# A minibinder against deoxyribose-phosphate aldolase

The surface this binder covers on deoxyribose-phosphate aldolase from Aquificales has two neighboring parts. One is the target's C-terminal helix and tip, where exposed hydrophobic side chains lie among charged ones. The other is a largely charged patch from the N-terminal region. The binder, 92 residues long, meets them mainly with its first two helices.

Target sequence: MIDVRKYIDNAALKPHLSEKEIEEFVLKSEELGIYAVCVNPYHVKLASSIAKKVKVCCVIGFPLGLNKTSVKVKEAVEAVRDGAQELDIVWNLSAFKSEKYDFVVEELKEIFRETPSAVHKVIVETPYLNEEEIKKAVEICIEAGADFIKTSTGFAPRGTTLEEVRLIKSSAKGRIKVKASGGIRDLETAISMIEAGADRIGTSSGISIAEEFLKRHLI

Starting binder: NDPDKEELSEEKMERLIKNLRELLKTDPDELGRALYVFARLLPKKQFVEVFSKVFDYGKKNGLLGQFKKIGLDPDKINTEEGIFALYDKWNQ

All structures and binding effects described here are computed, and none has been measured. Each candidate is made from the best design so far, called the parent sequence, and compared with it. Changes always refer to binder residues.

## Helix 2 and the target's N-terminal region

The first candidate is Asp29→Glu/Glu30→Lys, in helix 2. Asp29 grazes target Lys53, and Glu30 forms a salt bridge with target Arg5. In this binder, the pair is predicted to reduce binding sharply. The complex cannot be modelled with confidence, so the new contacts are unknown. Lysine facing arginine would turn attraction into repulsion, though either change could contribute.

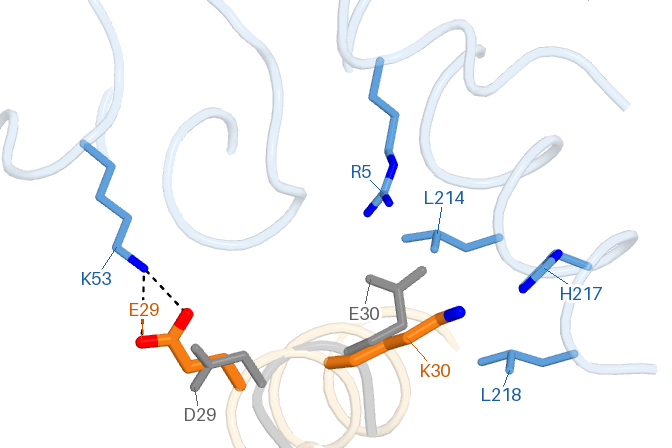
Asp29→Glu/Glu30→Lys near target Arg5 and Lys53, with old side chains in gray, new ones in orange and target residues in blue. Each close-up shows one of several predicted models, with close polar atoms joined by dashes; the text follows the consensus of the predictions, so the two can differ.

Next comes Glu6→Ile/Arg33→Ala. Glu6, in a loop, has no lasting target contact. Arg33, in helix 2, lies against target Glu31, Leu32 and Gly33 and hydrogen-bonds to the Glu31 backbone, but sits near the like-charged target Arg5. This variant's predicted binding underperforms the parent sequence. Ile6 only brushes target Lys215, and Ala33 retains just Leu32. Lost packing may outweigh the relief from repulsion, but the two changes cannot be separated.

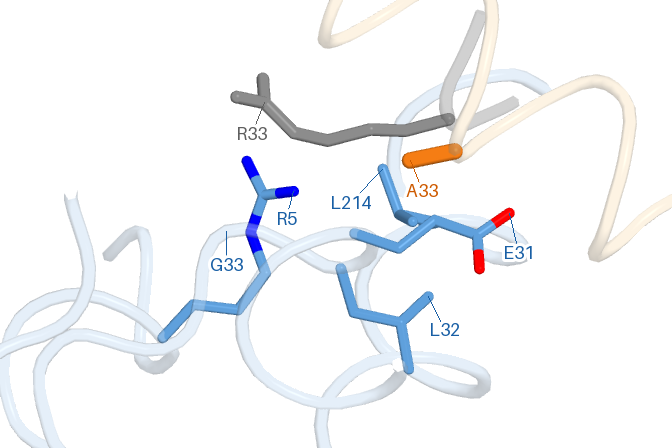
Arg33→Ala beside target Arg5, Glu31, Leu32 and Gly33.

Val37→Ala alters a helix 2 residue in marginal contact with target Leu32, Glu211 and Leu214. Predicted affinity increases greatly, and this candidate becomes the parent sequence. Ala37 rests on target Leu214, and binder Tyr36 gains contact with target Glu31 and Leu32, while binder Arg33 loses its packing against target Glu31 and Gly33. Alanine is smaller and favors helices more than β-branched valine does, which probably lets helix 2 settle closer.

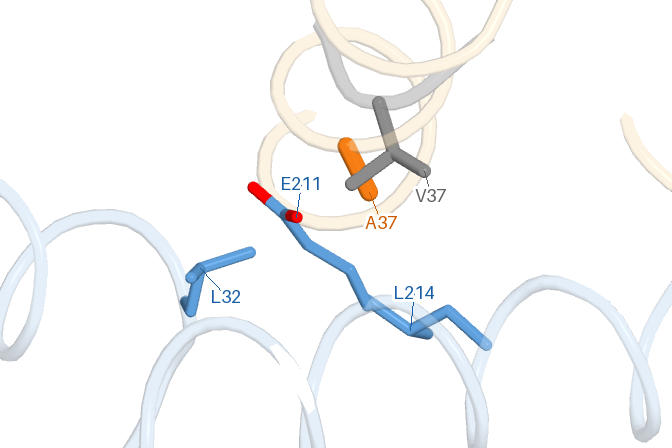
Val37→Ala among target Leu32, Glu211 and Leu214.

## The loop and helix 1 at the target's tip

In the new parent sequence, Glu6 forms a salt bridge with target Lys215, and Leu16 of helix 1 lies against the target's last residue, Ile219. Glu6→Leu/Leu16→Phe is predicted to reduce binding greatly. Leu6 touches Lys215 without pairing its charge, Phe16 shifts to target Leu218, and binder Asn19 stops packing there. The missing salt bridge, the bulky ring or both may be responsible.

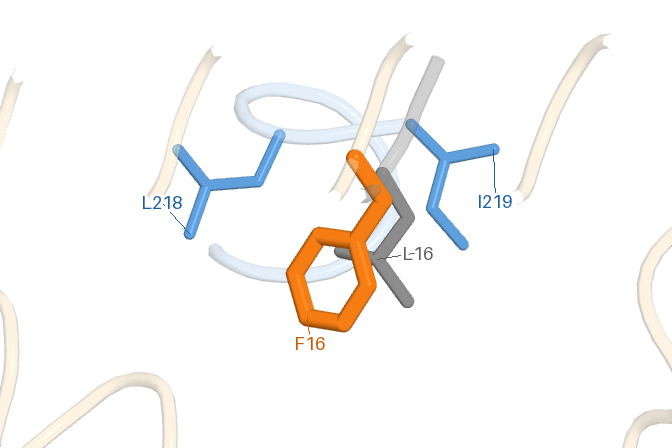
Leu16→Phe beside target Leu218 and Ile219.

Leu8→Gly/Leu16→Lys replaces a loop leucine and a helix leucine that both contact target Ile219. The variant's computed binding falls far short of the parent sequence, and no reliable arrangement of the complex emerges. Removing one side chain and charging the other plausibly leaves Ile219 with poor hydrophobic cover.

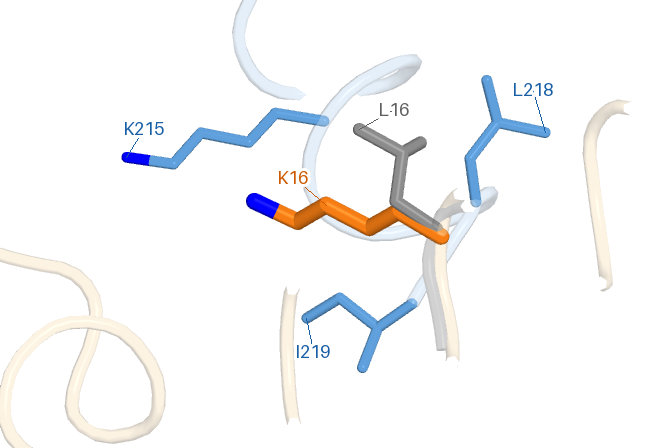
Leu16→Lys near target Lys215, Leu218 and Ile219.

## Contacts around target Leu32 and Ile219

Arg33→Ile replaces an arginine that now leans on target Leu32, close to the positive charges of target Arg5 and Lys53. Predicted affinity is essentially maintained, and the parent sequence stays. Ile33 keeps the Leu32 contact, suggesting that the charge here matters little on balance.

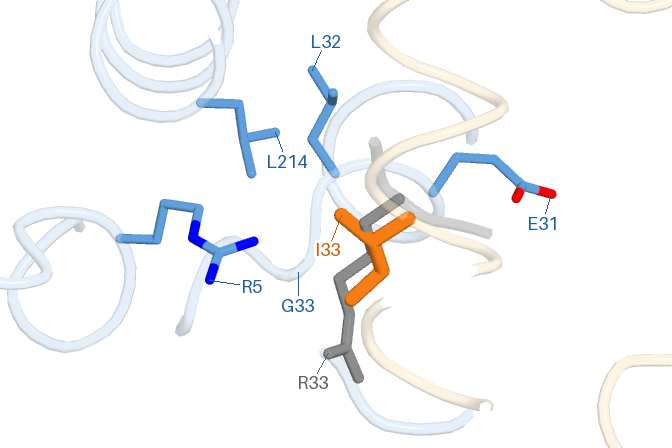
Arg33→Ile near target Arg5, Glu31, Leu32 and Gly33.

Leu8→Tyr puts an aromatic ring where the loop touches target Ile219. In this binder, it does not appreciably alter predicted binding, and it is not kept. Tyr8 also lies against Ile219, so the loop apparently has room for a larger group.

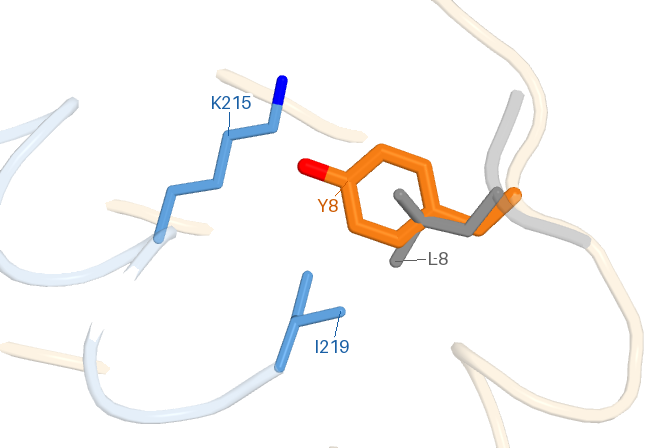
Leu8→Tyr beside target Lys215 and Ile219.

## Helix 2 against the target's C-terminal helix

Ala37→Lys lengthens the side chain that rests on target Leu214. This variant's predicted binding underperforms the parent sequence by a wide margin. The model gives no dependable placement of the binder, but a long, charged side chain probably cannot fit a spot that suits alanine better than valine.

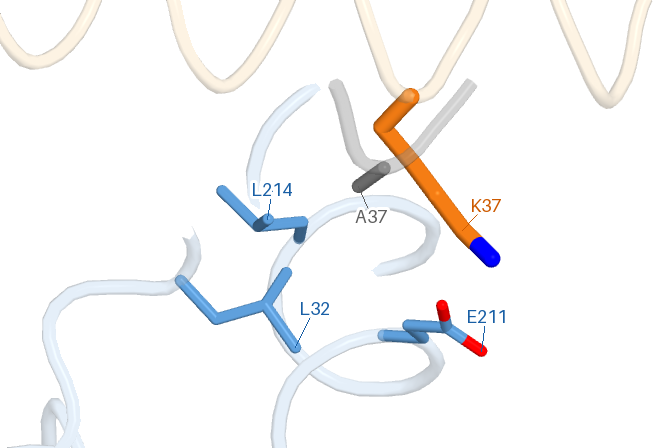
Ala37→Lys among target Leu32, Glu211 and Leu214.

Ala37→Arg/Arg40→Ala changes the same Leu214 contact along with Arg40, which forms a salt bridge with target Glu211 and lies against the like-charged target Lys28. Computed affinity decreases steeply. Arg37 trades Leu214 for Glu211, hydrogen-bonding to its backbone, while Ala40 makes no lasting contact. Binder Tyr36 also loses target Glu31 and Leu32. Crowding at position 37 would fit the lysine result, although the lost salt bridge may matter too.

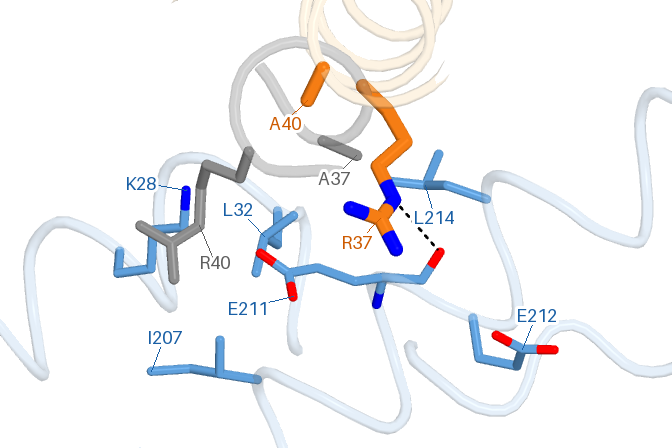
Ala37→Arg/Arg40→Ala near target Lys28, Leu32, Glu211 and Leu214.

Phe38→Trp enlarges a helix 2 ring nestled among target Leu214, Lys215, Leu218 and Ile219. In this binder, the change is expected to reduce binding. Trp38 hydrogen-bonds to the Leu214 backbone but no longer packs against Leu214 or Leu218, and binder Lys12 loses target Ile219. The new bond seemingly cannot repay a poorer hydrophobic fit.

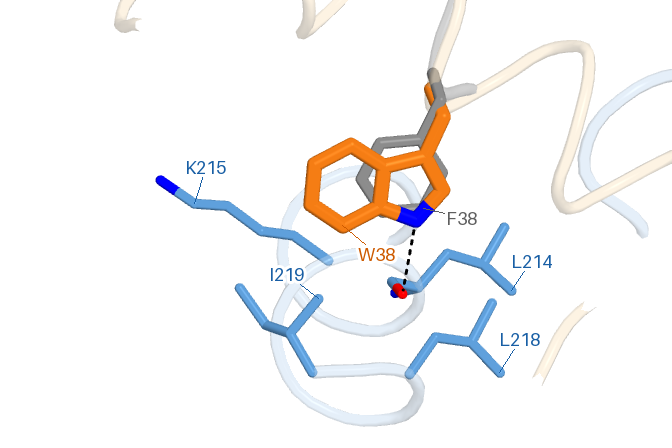
Phe38→Trp among target Leu214, Lys215, Leu218 and Ile219.

In Arg15→Leu/Leu41→Asp, the helix 1 arginine being replaced hydrogen-bonds to the backbone of target Ile219, and the helix 2 leucine contacts target Glu211. The variant's modelled binding lags far behind the parent sequence. Leu15 packs against Ile219 and Asp41 forms a salt bridge with target Lys215, but the hydrogen bond disappears and binder Phe38 loses target Leu214. Losing that bond or placing an acid near Glu211 could each be costly.

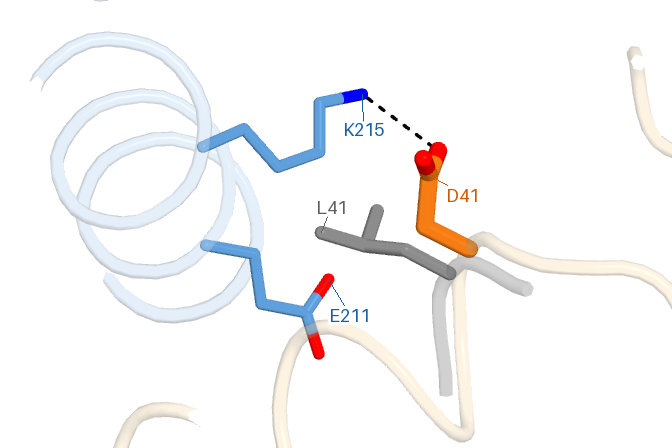
Leu41→Asp beside target Glu211 and Lys215.

## The flanks of the interface

Tyr36→Gln removes a helix 2 ring that spans target Lys28, Glu31 and Leu32. Predicted affinity decreases greatly. Gln36 reaches only Glu31, and binder Arg40 no longer packs against Lys28. A broad ring probably covers the leucine and the aliphatic stems of its charged neighbors better than a narrow, polar side chain can.

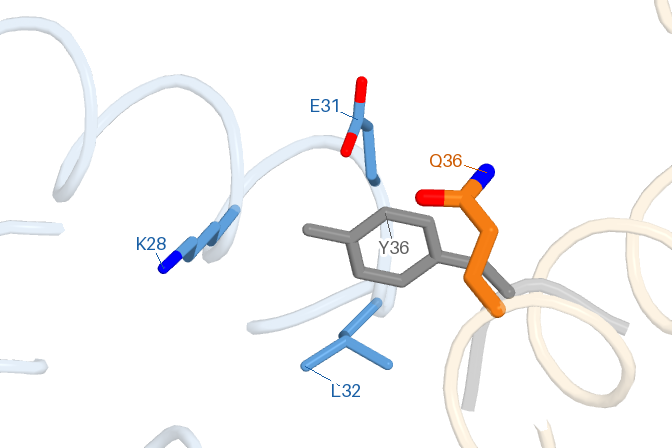
Tyr36→Gln beside target Lys28, Glu31 and Leu32.

Leu16→Met exchanges one hydrophobic partner of target Ile219 for another. In this binder, it is predicted to reduce binding. Met16 still touches Ile219, while binder Arg40 loses its packing against target Lys28, so the contacts offer no clear explanation. Leucine's branched, less flexible shape may simply fit better.

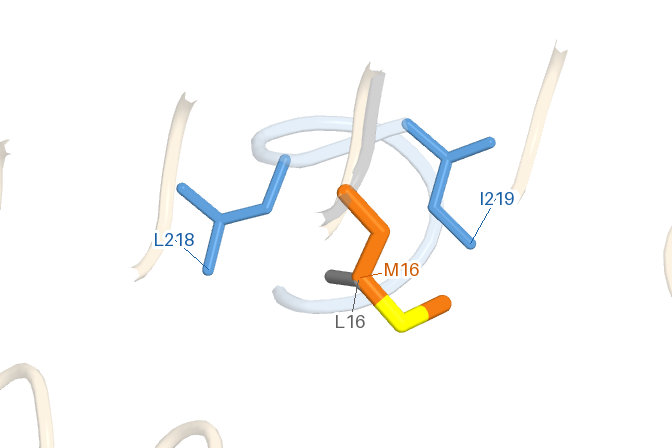
Leu16→Met beside target Leu218 and Ile219.

Glu30→Ala removes the acid that pairs with target Arg5. This variant's predicted binding is far weaker than that of the parent sequence. Ala30 has no persistent target contact. Because this change is made alone, it points to the salt bridge as an important anchor.

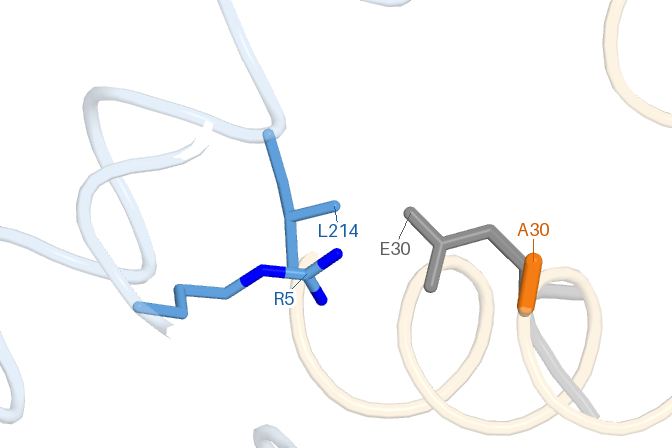
Glu30→Ala near target Arg5 and Leu214.

Glu30→Tyr replaces that same partner of target Arg5 with a large, neutral side chain. Computed affinity again decreases greatly. Tyr30 packs against target Arg5, Leu214 and His217 and hydrogen-bonds to His217, yet these additions do not compensate. The lysine, alanine and tyrosine variants all lack the negative charge, which is probably what this position needs.

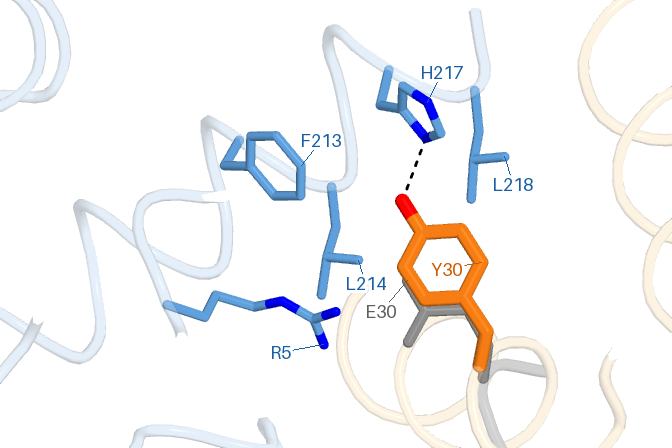
Glu30→Tyr among target Arg5, Leu214 and His217.

Leu8→Ile reshapes the loop's contact with target Ile219. In this binder, it leaves predicted binding about the same and is not carried forward. Ile8 only skims Ile219, which, together with the tyrosine result, suggests that exact fit here is unimportant.

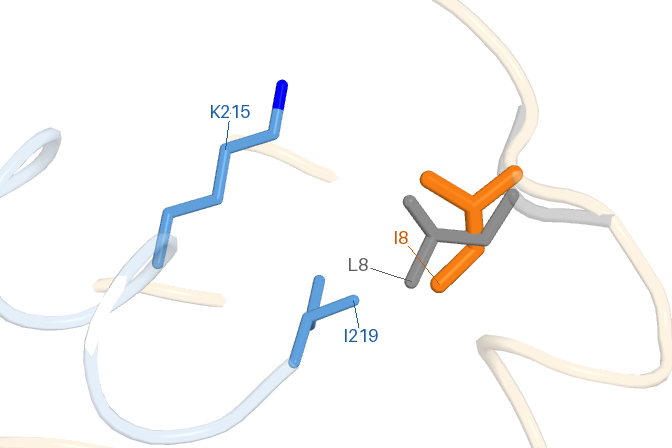
Leu8→Ile beside target Lys215 and Ile219.

Arg33→His/Tyr36→Phe changes the arginine that touches target Leu32 near target Arg5 and Lys53, and the ring across target Lys28, Glu31 and Leu32. This variant's predicted binding outperforms the parent sequence, which it replaces. His33 packs against target Glu31, Leu32 and Gly33 and hydrogen-bonds to the backbones of Glu31 and Gly33. Phe36 keeps the tyrosine's contacts without a hydroxyl. Since isoleucine removes the charge at position 33 without benefit, histidine's backbone bonds are a plausible source of the gain, but neither change is tested alone.

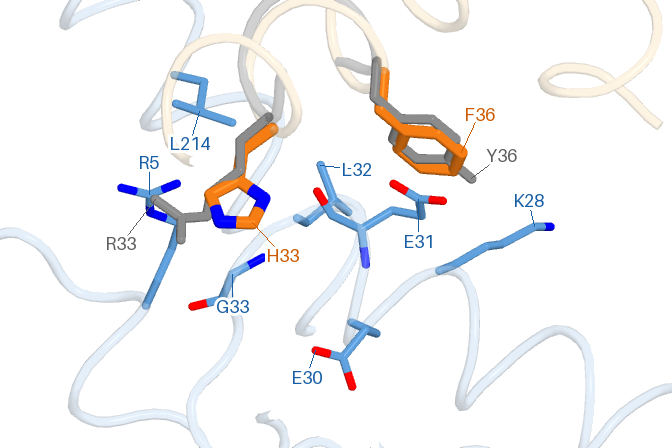
Arg33→His/Tyr36→Phe near target Lys28, Glu31, Leu32 and Gly33.

## The whole interface

The best design carries Arg33→His/Tyr36→Phe/Val37→Ala. Its interface is modelled with confidence, and it is predicted to bind far better than the starting binder.

Final binder: NDPDKEELSEEKMERLIKNLRELLKTDPDELGHALFAFARLLPKKQFVEVFSKVFDYGKKNGLLGQFKKIGLDPDKINTEEGIFALYDKWNQ

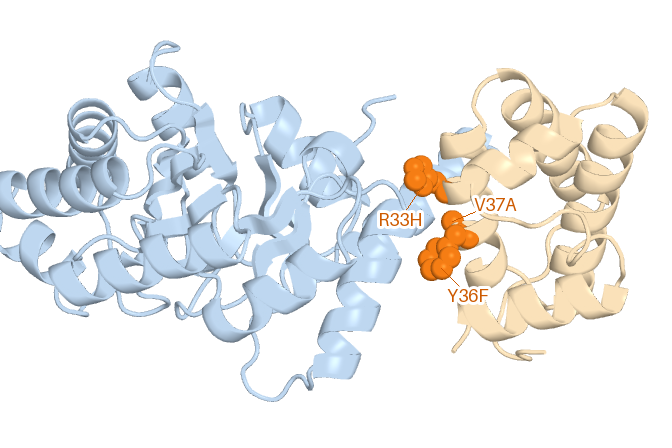
The final complex, with the target in pale blue, the binder in pale orange and the side chains that differ from the start as orange spheres.

The predictions favor a binder whose helix 2 lies close across both target patches. Position 37 does best with tiny alanine against target Leu214. Position 38 prefers phenylalanine to tryptophan among the target's C-terminal residues, and position 36 wants an aromatic ring over target Lys28, Glu31 and Leu32. Position 30 needs an acid facing target Arg5. Histidine at 33, reaching the target backbone, is favored in combination with Phe36.

Around target Ile219, the predictions favor leucine at binder position 16, while position 8 accepts leucine, isoleucine or tyrosine. Binder Glu6, Arg15, Arg40 and Leu41 are sensible to keep, though each is changed only alongside another residue. Avoid long, charged side chains at 37, loss of the ring at 36 and loss of the negative charge at 30. In these models, a new hydrogen bond or salt bridge often fails to make up for the packing or charge pairing it displaces.